# Reshaping a minibinder against a calponin-homology domain

The binder covers a largely helical surface of its target, a calponin-homology (CH) domain-containing protein from Euteleostomi. Greasy patches from both ends of the target chain lie among charged side chains, facing a 93-residue, four-helix minibinder. All structures and changes in binding described here are computed, not measured.

Target sequence: MATQGNKTEGGTDEEFNDIIKWRSDEHDSVQKKTFTKWINAQFSKTGKTPIKDMFSDLKDGKKLLDLLEGLTGSVLTKEKGSTRVHALNNVNKALQVLHQNNVELVNIGGTDIVDGNHKLTLGLIWSIILHWQVSTQACRQLLCTFKLSMYIFT

Starting binder: SEEEEELVKILILIMKKMAKIMKNAKSEEELIKSMKKFLSFLLKNGLLEVIALVKESYENGKMSPKMIKFIKKVFKELKKEVFGEDEDEDEDE

Co-folded model of the target and the binder:
């Protein structure tokens, strides 16, 4: 929460909190829903089938590799089998690609994802989103678009 | 419609926060850091999609003229807040 320059009369941060409270009264896990939507938006761009449940559908590593292919532009081959070892190899390849792209992952191992650990799967996806969606370039582009809109629409 | 008005309200809050970040940042590094925090907040709370939804409504001609006028008025106000004046030399470049 950014409280510097405290504008108490309907300040922007306070109004956002009201909106969040209103939205959360409907249901709970906004993060799971939001991250699933984000993943499926990437899949829509690359012609991949959507996931339904990120905790179960990412366990074999295949959808993670699909996601990273779209984000990096690299071809990432998948294991042809469906055993736990094949799933672990897929997930470990995805983790290696993330490391190569300077995505810092703390205490997240391949077995955590293959086992469907909720906290660590959410943490993995959030790290990916932070790196690709919330990048310096993305922020500059959004700021540039906002600046341009202020001149075009005035 | 009531749904359109709610999306526009959220968009305006997003616009006002971005303008405040731009006005208050003392360096490029601070600007990007603050924008990253704000973008992270929007994404975690499912608010980032509001920008796309309003943009799509505008581009498809589905947005009421009243709402378009209101958004343009807010853009004009925020432009003055961030850049100071309409006739500043910054716009020549």
């Amino acid at each position: 929460m950014a409280t510097q320059g405290n504008k108490t009369e309907g300040g922007t941060d306070e109004e956002f909190n009201d909106i969040i409270k209103w939205r959360s009264d409907e249901h709970d896990s906004v993060q799971k829903k939001t991250f699933t939507k984000w993943i499926n938006a990437q899949f829509s761009k690359t012609g991949k089938t959507p996931i339904k449940d990120m905790f179960s559908d990412l366990k074999d590593g295949k959808k993670l590799l699909d996601l990273l292919e779209g984000l990096t532009g690299s071809v990432l081959t998948k294991e042809k089998g469906s055993t736990r070892v094949h799933a672990l190899n897929n997930v470990n390849k995805a983790l290696q690609v993330l490391h190569q792209n300077n995505v810092e992952l703390v205490n997240i191992g391949g077995t955590d994802i293959v086992d469907g650990n909720h906290k660590l799967t959410l943490g993995l996806i959030w790290s990916i989103i932070l790196h690709w969606q919330v990048s310096t370039q993305a922020c500059r582009q959004l700021l540039c678009t906002f600046k341009l809109s202020m001149y075009i629409f005035t | 419609s009531e749904e359109e008005e709610e999306l526009v309200k959220i968009l305006i809050l997003i616009m006002k926060k971005m303008a405040k970040i731009m006005k208050n940042a003392k360096s490029e590094e601070e600007l990007i850091k603050s924008m990253k925090k704000f973008l992270s907040f929007l994404l975690k709370n499912g608010l980032l999609e509001v920008i796309a939804l309003v943009k799509e409504s505008y581009e498809n001609g589905k947005m009421s003229p009243k709402m378009i006028k209101f958004i343009k008025k807010v853009f004009k106000e925020l432009k003055k807040e961030v850049f100071g004046e309409d006739e500043d030399e910054d716009e020549d470049e």

Each variant makes replacements in the best binder so far, called the template.

## 1. What do K44D and L47E do?

Together they are predicted to destabilize the complex greatly. In the template, Lys44 of helix 2 lies against target Trp126, and Leu47 of helix 3 against target Phe16 and Arg23. The variant cannot be placed reliably. Carboxylates probably substitute poorly for these hydrocarbon contacts, though neither replacement is tested alone.

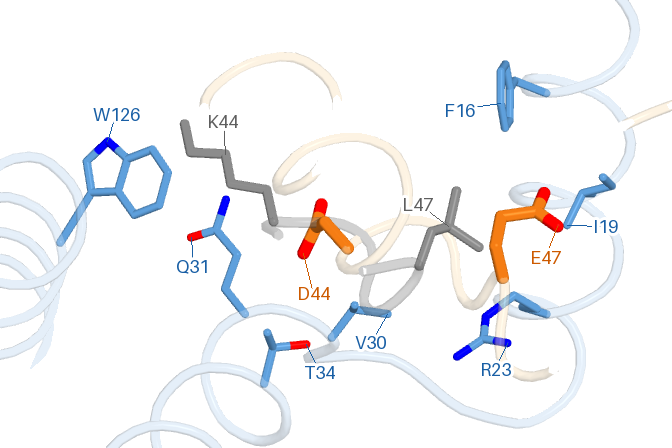
K44D and L47E, overlaid on the template's pose near target Phe16, Arg23 and Trp126, with old side chains gray, new ones orange and target residues blue. Each close-up shows one of several predicted models, with close polar atoms joined by dashes; the text goes by what most predictions agree on, which may be fewer bonds.

## 2. How does L13V fare in helix 1?

Predicted binding is essentially unchanged, so the template stays. Valine keeps leucine's contacts with target Glu15 and Phe16 and adds Ile19, while binder Ile14 and Leu47 lose touch with target Phe16. The patch seems to accommodate a smaller hydrophobic residue by rearranging.

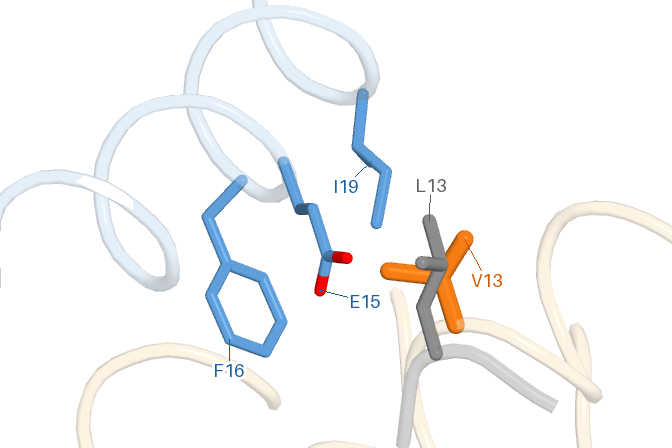
L13V beside target Glu15, Phe16 and Ile19.

## 3. What follows from K16E, M22S and L31I?

The variant underperforms badly in silico and has no dependable binding pose. Binder Lys16 only grazes target Thr12, but Met22 covers target Leu143, Phe146 and Lys147, and binder Leu31 shares that leucine. Putting small, polar serine on this greasy patch is a plausible cause, although the effects cannot be separated.

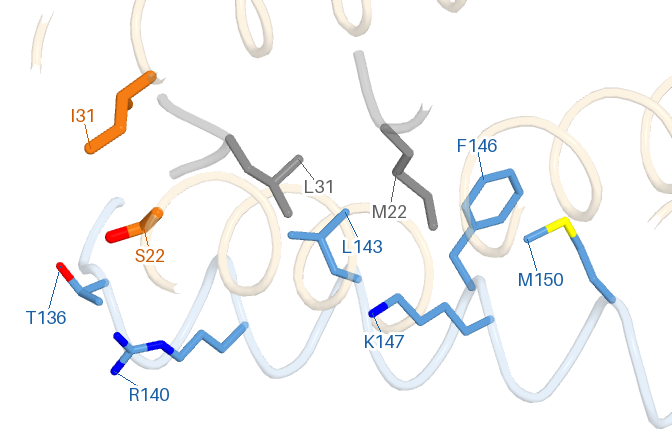
M22S and L31I, overlaid on the template's pose near target Leu143, Phe146 and Lys147.

## 4. What happens with S40W in helix 2?

This replacement is computed to be strongly unfavorable. Ser40 sits against target Trp126, and with tryptophan in its place no convincing complex emerges. There is probably too little room for a second indole ring.

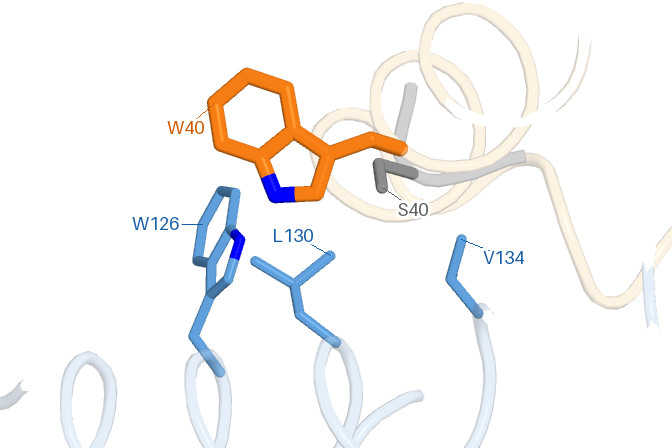
S40W with target Trp126, Leu130 and Val134.

## 5. How do K36H, F75G and F83L affect the complex?

They are expected to reduce affinity sharply. Lys36 in helix 2 runs along target Val134, Ser135 and Cys139 and hydrogen-bonds to Thr136. In helix 4, Phe75 and Phe83 cover the target's last helix around Met150. The variant's position is uncertain, perhaps because so much packing changes at once; glycine may also weaken helix 4.

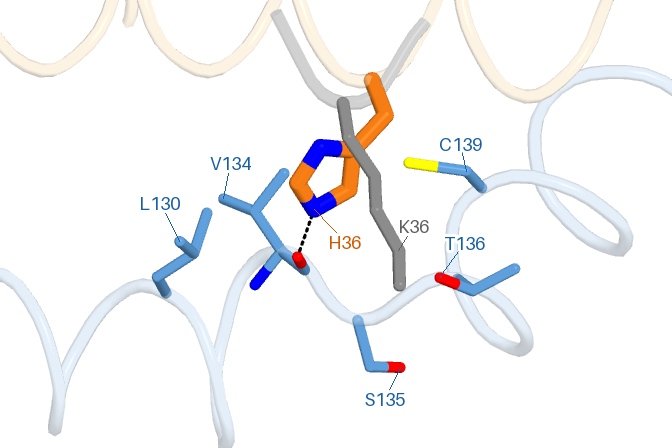
K36H near target Val134, Ser135, Thr136 and Cys139.

## 6. What about E28K, L42F and N45H in helix 2?

Predicted binding is greatly reduced, with no trustworthy pose. The template's Glu28 forms a salt bridge with target Arg140, its Leu42 brushes target Phe16, and its Asn45 meets target Ile20. Lysine could turn attraction to the arginine into repulsion, and the two new rings could crowd the interface.

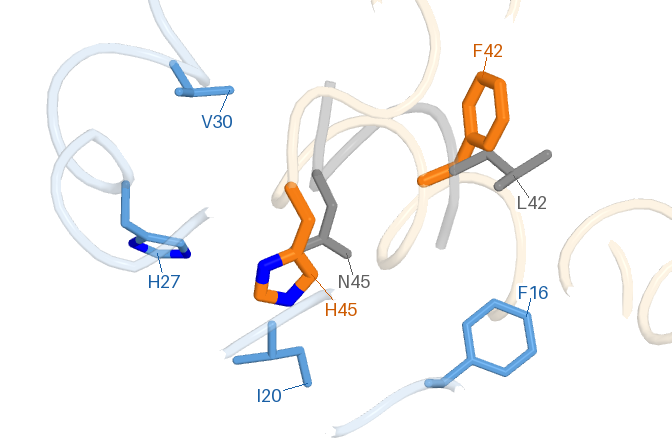
N45H and L42F near target Phe16 and Ile20.

## 7. Where do S40A and E59L lead?

The pair is predicted to stabilize the complex and enters the template. Ala40 keeps serine's contact with target Trp126, and neighboring binder Leu39 gains target Ala138 and Cys139. Position 59 in helix 3 has no steady contact before or after. Alanine is small, nonpolar and favors helices, which may suit this spot, but either replacement could be responsible.

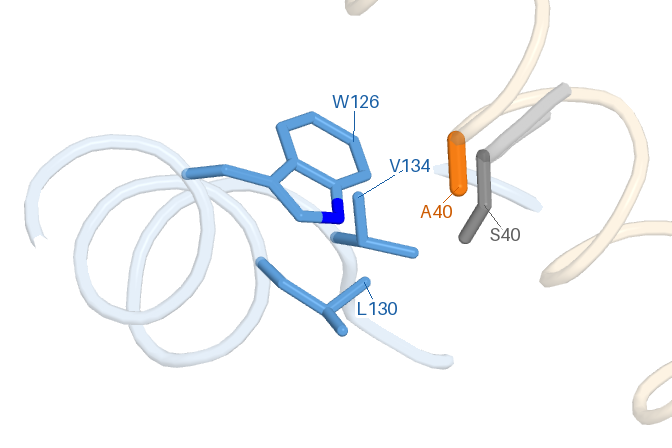
S40A with target Trp126, Leu130 and Val134.

## 8. What does F75M change in helix 4?

It is computed to be roughly neutral and is not kept. Methionine retains phenylalanine's contacts with target Ser149, Met150 and Phe153 but loses Phe146. A flexible hydrophobic chain apparently serves about as well as the ring.

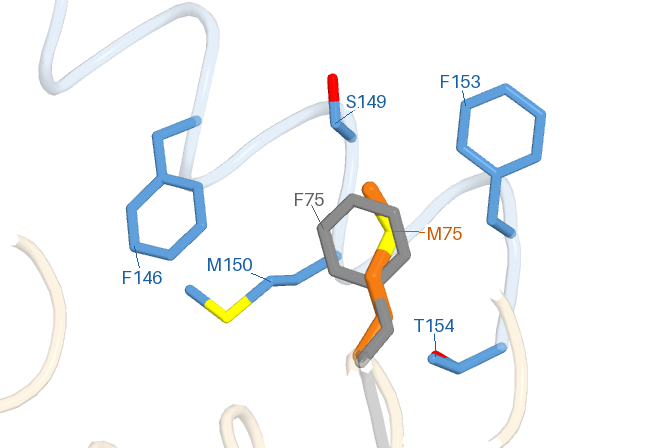
F75M among target Phe146, Ser149, Met150 and Phe153.

## 9. How does K37P play out in helix 2?

The variant outperforms the template in silico and replaces it. Neither lysine nor proline steadily touches the target here. Elsewhere, binder Met18, Leu39 and Tyr58 gain target Leu143, Leu142 and Ile152, respectively, while other contacts disappear, including binder Lys79's hydrogen bond to target Thr154. Proline usually disrupts helices and might adjust this one's shape, but the contacts offer no clear explanation.

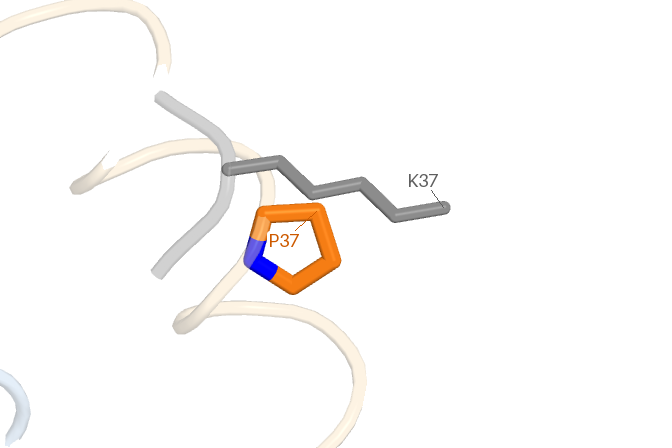
K37P, with no target residue near enough to draw.

## 10. What comes of Y58F and K76R?

Predicted binding stays about level, and the template stands. Without its hydroxyl, residue 58 in helix 3 keeps target Phe153 but loses Ile152. Arg76 in helix 4 rests on target Thr154, which lysine only skims. These modest gains and losses may cancel.

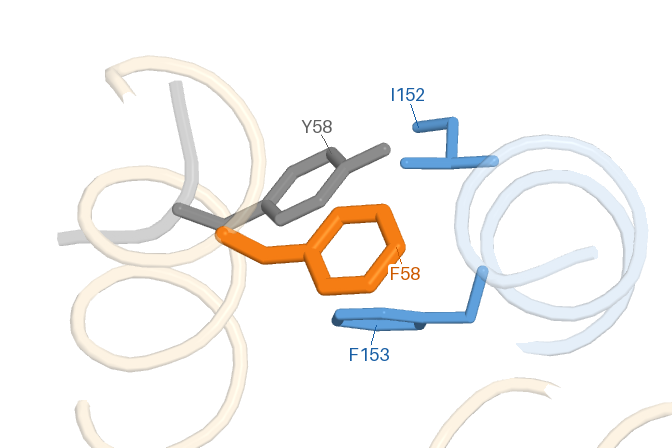
Y58F beside target Ile152 and Phe153.

## 11. What is the effect of L43M in helix 2?

It is expected to reduce affinity, so leucine stays. Methionine keeps the contact with target Gln133 and also reaches Trp126. Amid other shifts, binder Leu39, Tyr58 and Ile71 lose target Leu142, Ile152 and Phe153, respectively. The longer side chain may buy its new contact at the cost of fit elsewhere.

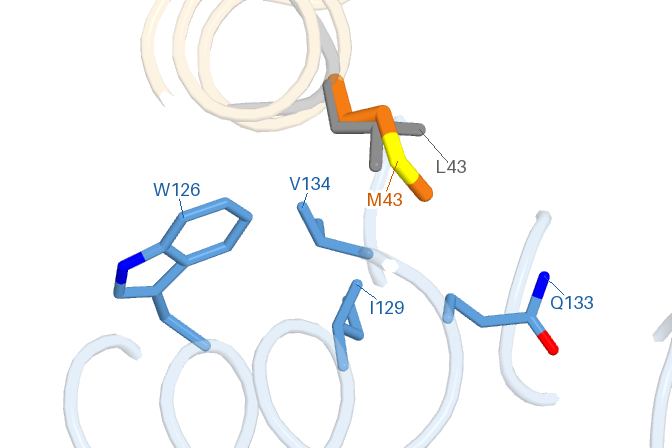
L43M near target Trp126 and Gln133.

## 12. How do K20A and L39R fare?

They are predicted to destabilize the complex severely, leaving no reliable arrangement. Lys20 in helix 1 has no steady contact, whereas Leu39 in helix 2 nestles among target Val134, Ala138, Cys139 and Leu142. Forcing arginine's charge into that nonpolar pocket is the likelier cause.

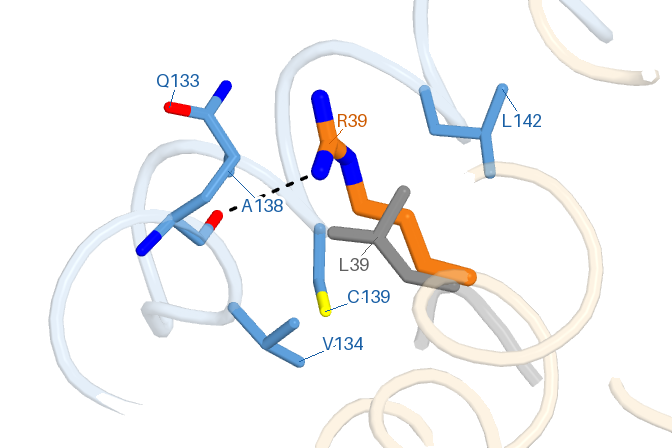
L39R with target Val134, Ala138, Cys139 and Leu142.

## 13. What does I71L do in helix 4?

The variant roughly matches the template in silico and is set aside. Isoleucine lies against target Phe153, which leucine hardly reaches. Binder Lys79 regains its hydrogen bond to target Thr154, possibly offsetting lost packing.

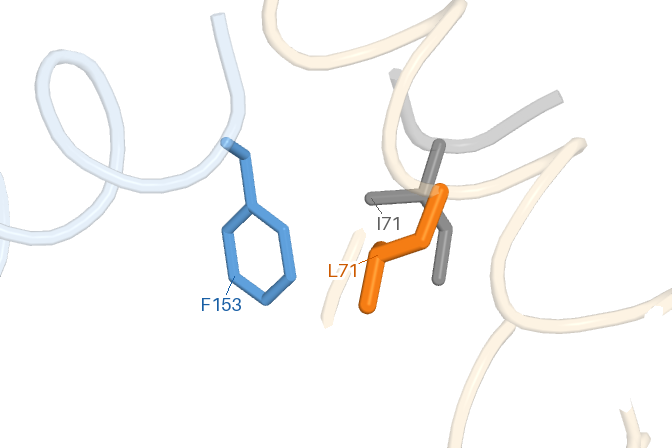
I71L beside target Phe153.

## 14. And what about L39I?

This replacement is computed to be highly unfavorable. Isoleucine still meets target Val134, Cys139 and Leu142 but loses Ala138. Binder Met18 and Met35 also lose target Leu143 and Leu142, respectively, despite gains elsewhere. Isoleucine branches closer to the backbone than leucine, so the pocket appears to select for shape as well as greasiness.

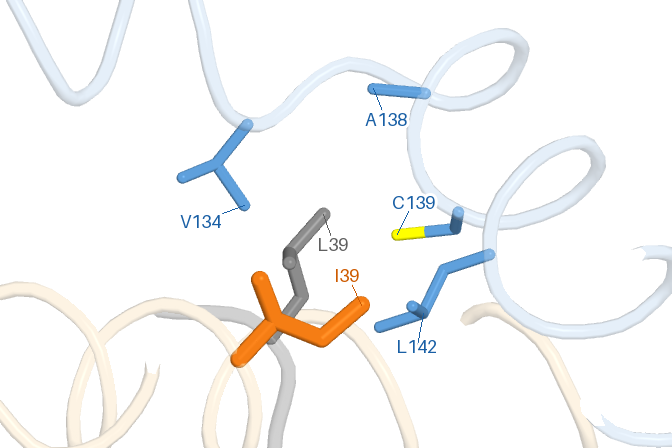
L39I with target Val134, Ala138, Cys139 and Leu142.

## 15. What results from E6M, M18I and Y58F?

Predicted binding is improved, and all three join the template. In helix 1, Met6 settles against target Trp22, which glutamate only grazes, while Ile18 keeps target Leu142 and Phe146 but gives up Leu143. Phe58 holds target Ile152 and Phe153 as tyrosine does, and binder Leu11 and Val54 now reach that phenylalanine too. Methionine on an aromatic ring is a plausible source of the gain, but no variant isolates it.

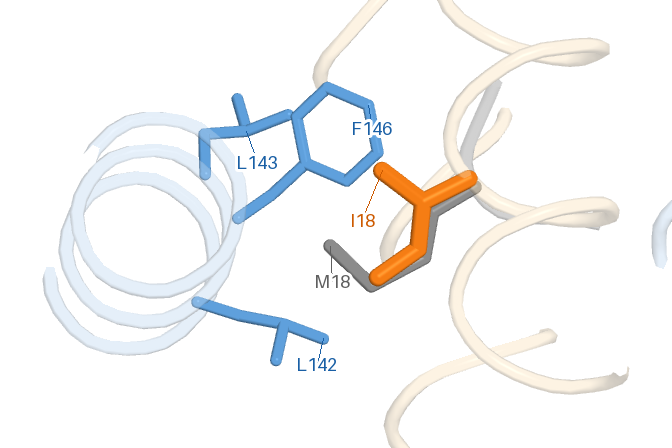
M18I near target Leu142, Leu143 and Phe146.

## 16. How do L13A and K76R compare with the template?

Expected affinity hardly moves, and neither is kept. Ala13 retains target Phe16 but loses Glu15 and Ile19, while either residue at binder position 76 merely skims target Thr154. As with valine earlier, bulk at position 13 seems dispensable.

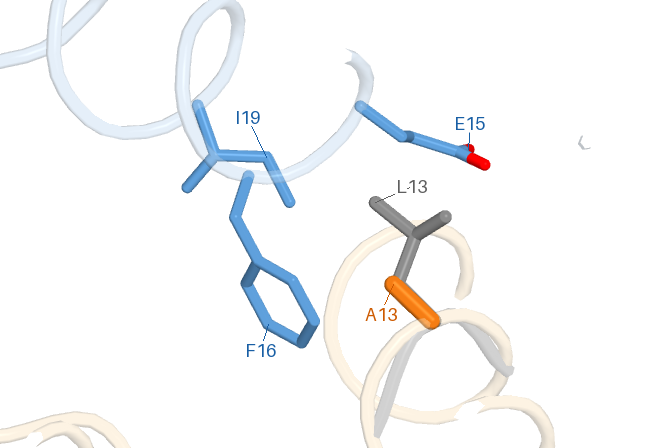
L13A beside target Glu15, Phe16 and Ile19.

## 17. What happens with K20R in helix 1?

It is computed to be about neutral, so lysine remains. Both side chains only brush target Glu9, and keeping the same charge at this peripheral site probably changes little.

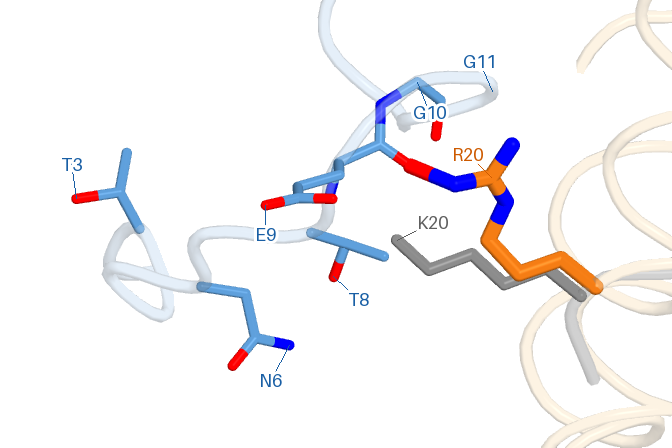
K20R near target Glu9 and its neighbors.

## 18. What do V50L, K79E and F83M bring?

The variant underperforms in silico and is dropped. Position 50 in helix 3 still grazes target Arg23, and position 79 in helix 4 still meets target Met150. Met83 loses phenylalanine's light touch on target Lys147 and Met150. Binder Leu11 and Val54 also leave target Phe153, suggesting a looser fit that cannot be traced to one replacement.

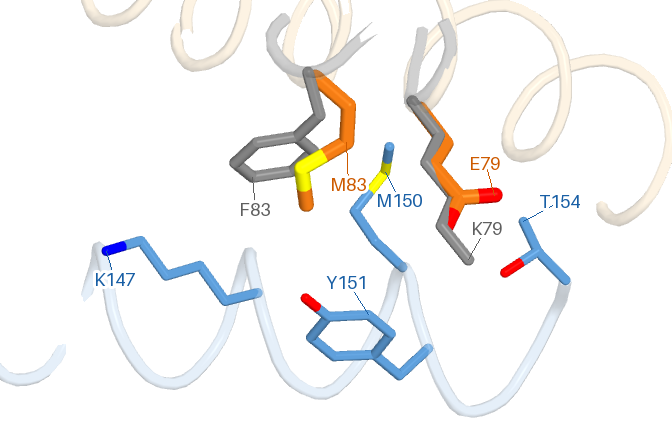
K79E and F83M near target Lys147, Met150, Tyr151 and Thr154.

## What does this target want from a binder?

The best design is variant 15, which carries E6M, M18I, K37P, S40A, Y58F and E59L and far outperforms the starting binder in silico.

Final binder: SEEEEMLVKILILIMKKIAKIMKNAKSEEELIKSMKPFLAFLLKNGLLEVIALVKESFLNGKMSPKMIKFIKKVFKELKKEVFGEDEDEDEDE

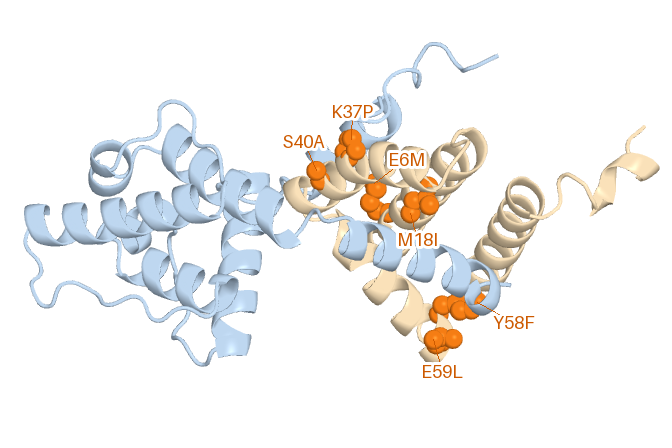
The final complex, with the target pale blue, the binder pale orange and side chains that differ from the start as orange spheres.

The predictions favor broad hydrophobic coverage. Binder Met15, Ile18, Met22, Leu31 and Met35 cover the target's Leu142, Leu143 and Phe146. Binder Phe58, Ile71 and Phe75 gather around target Phe153. Binder Ile14, Phe38 and Phe41 meet target Phe16, and binder Met6 adds target Trp22. Complementary charges accompany this packing: binder Lys17 pairs with target Asp13, binder Glu28 with target Arg140, and binder Glu49 with target Arg23 and Lys37.

The clearest computed preferences lie in binder helix 2: leucine at 39, a small residue at 40, leucine over methionine at 43 and, for unclear reasons, proline over lysine at 37. Positions 13, 71 and 75 tolerate some other nonpolar side chains. The predictions argue against bulk at 40 and isoleucine at 39. Less certainly, because the replacements come in groups, they also disfavor reversing the charge at 28, or putting charged residues, serine or glycine in place of large hydrophobic side chains at the interface.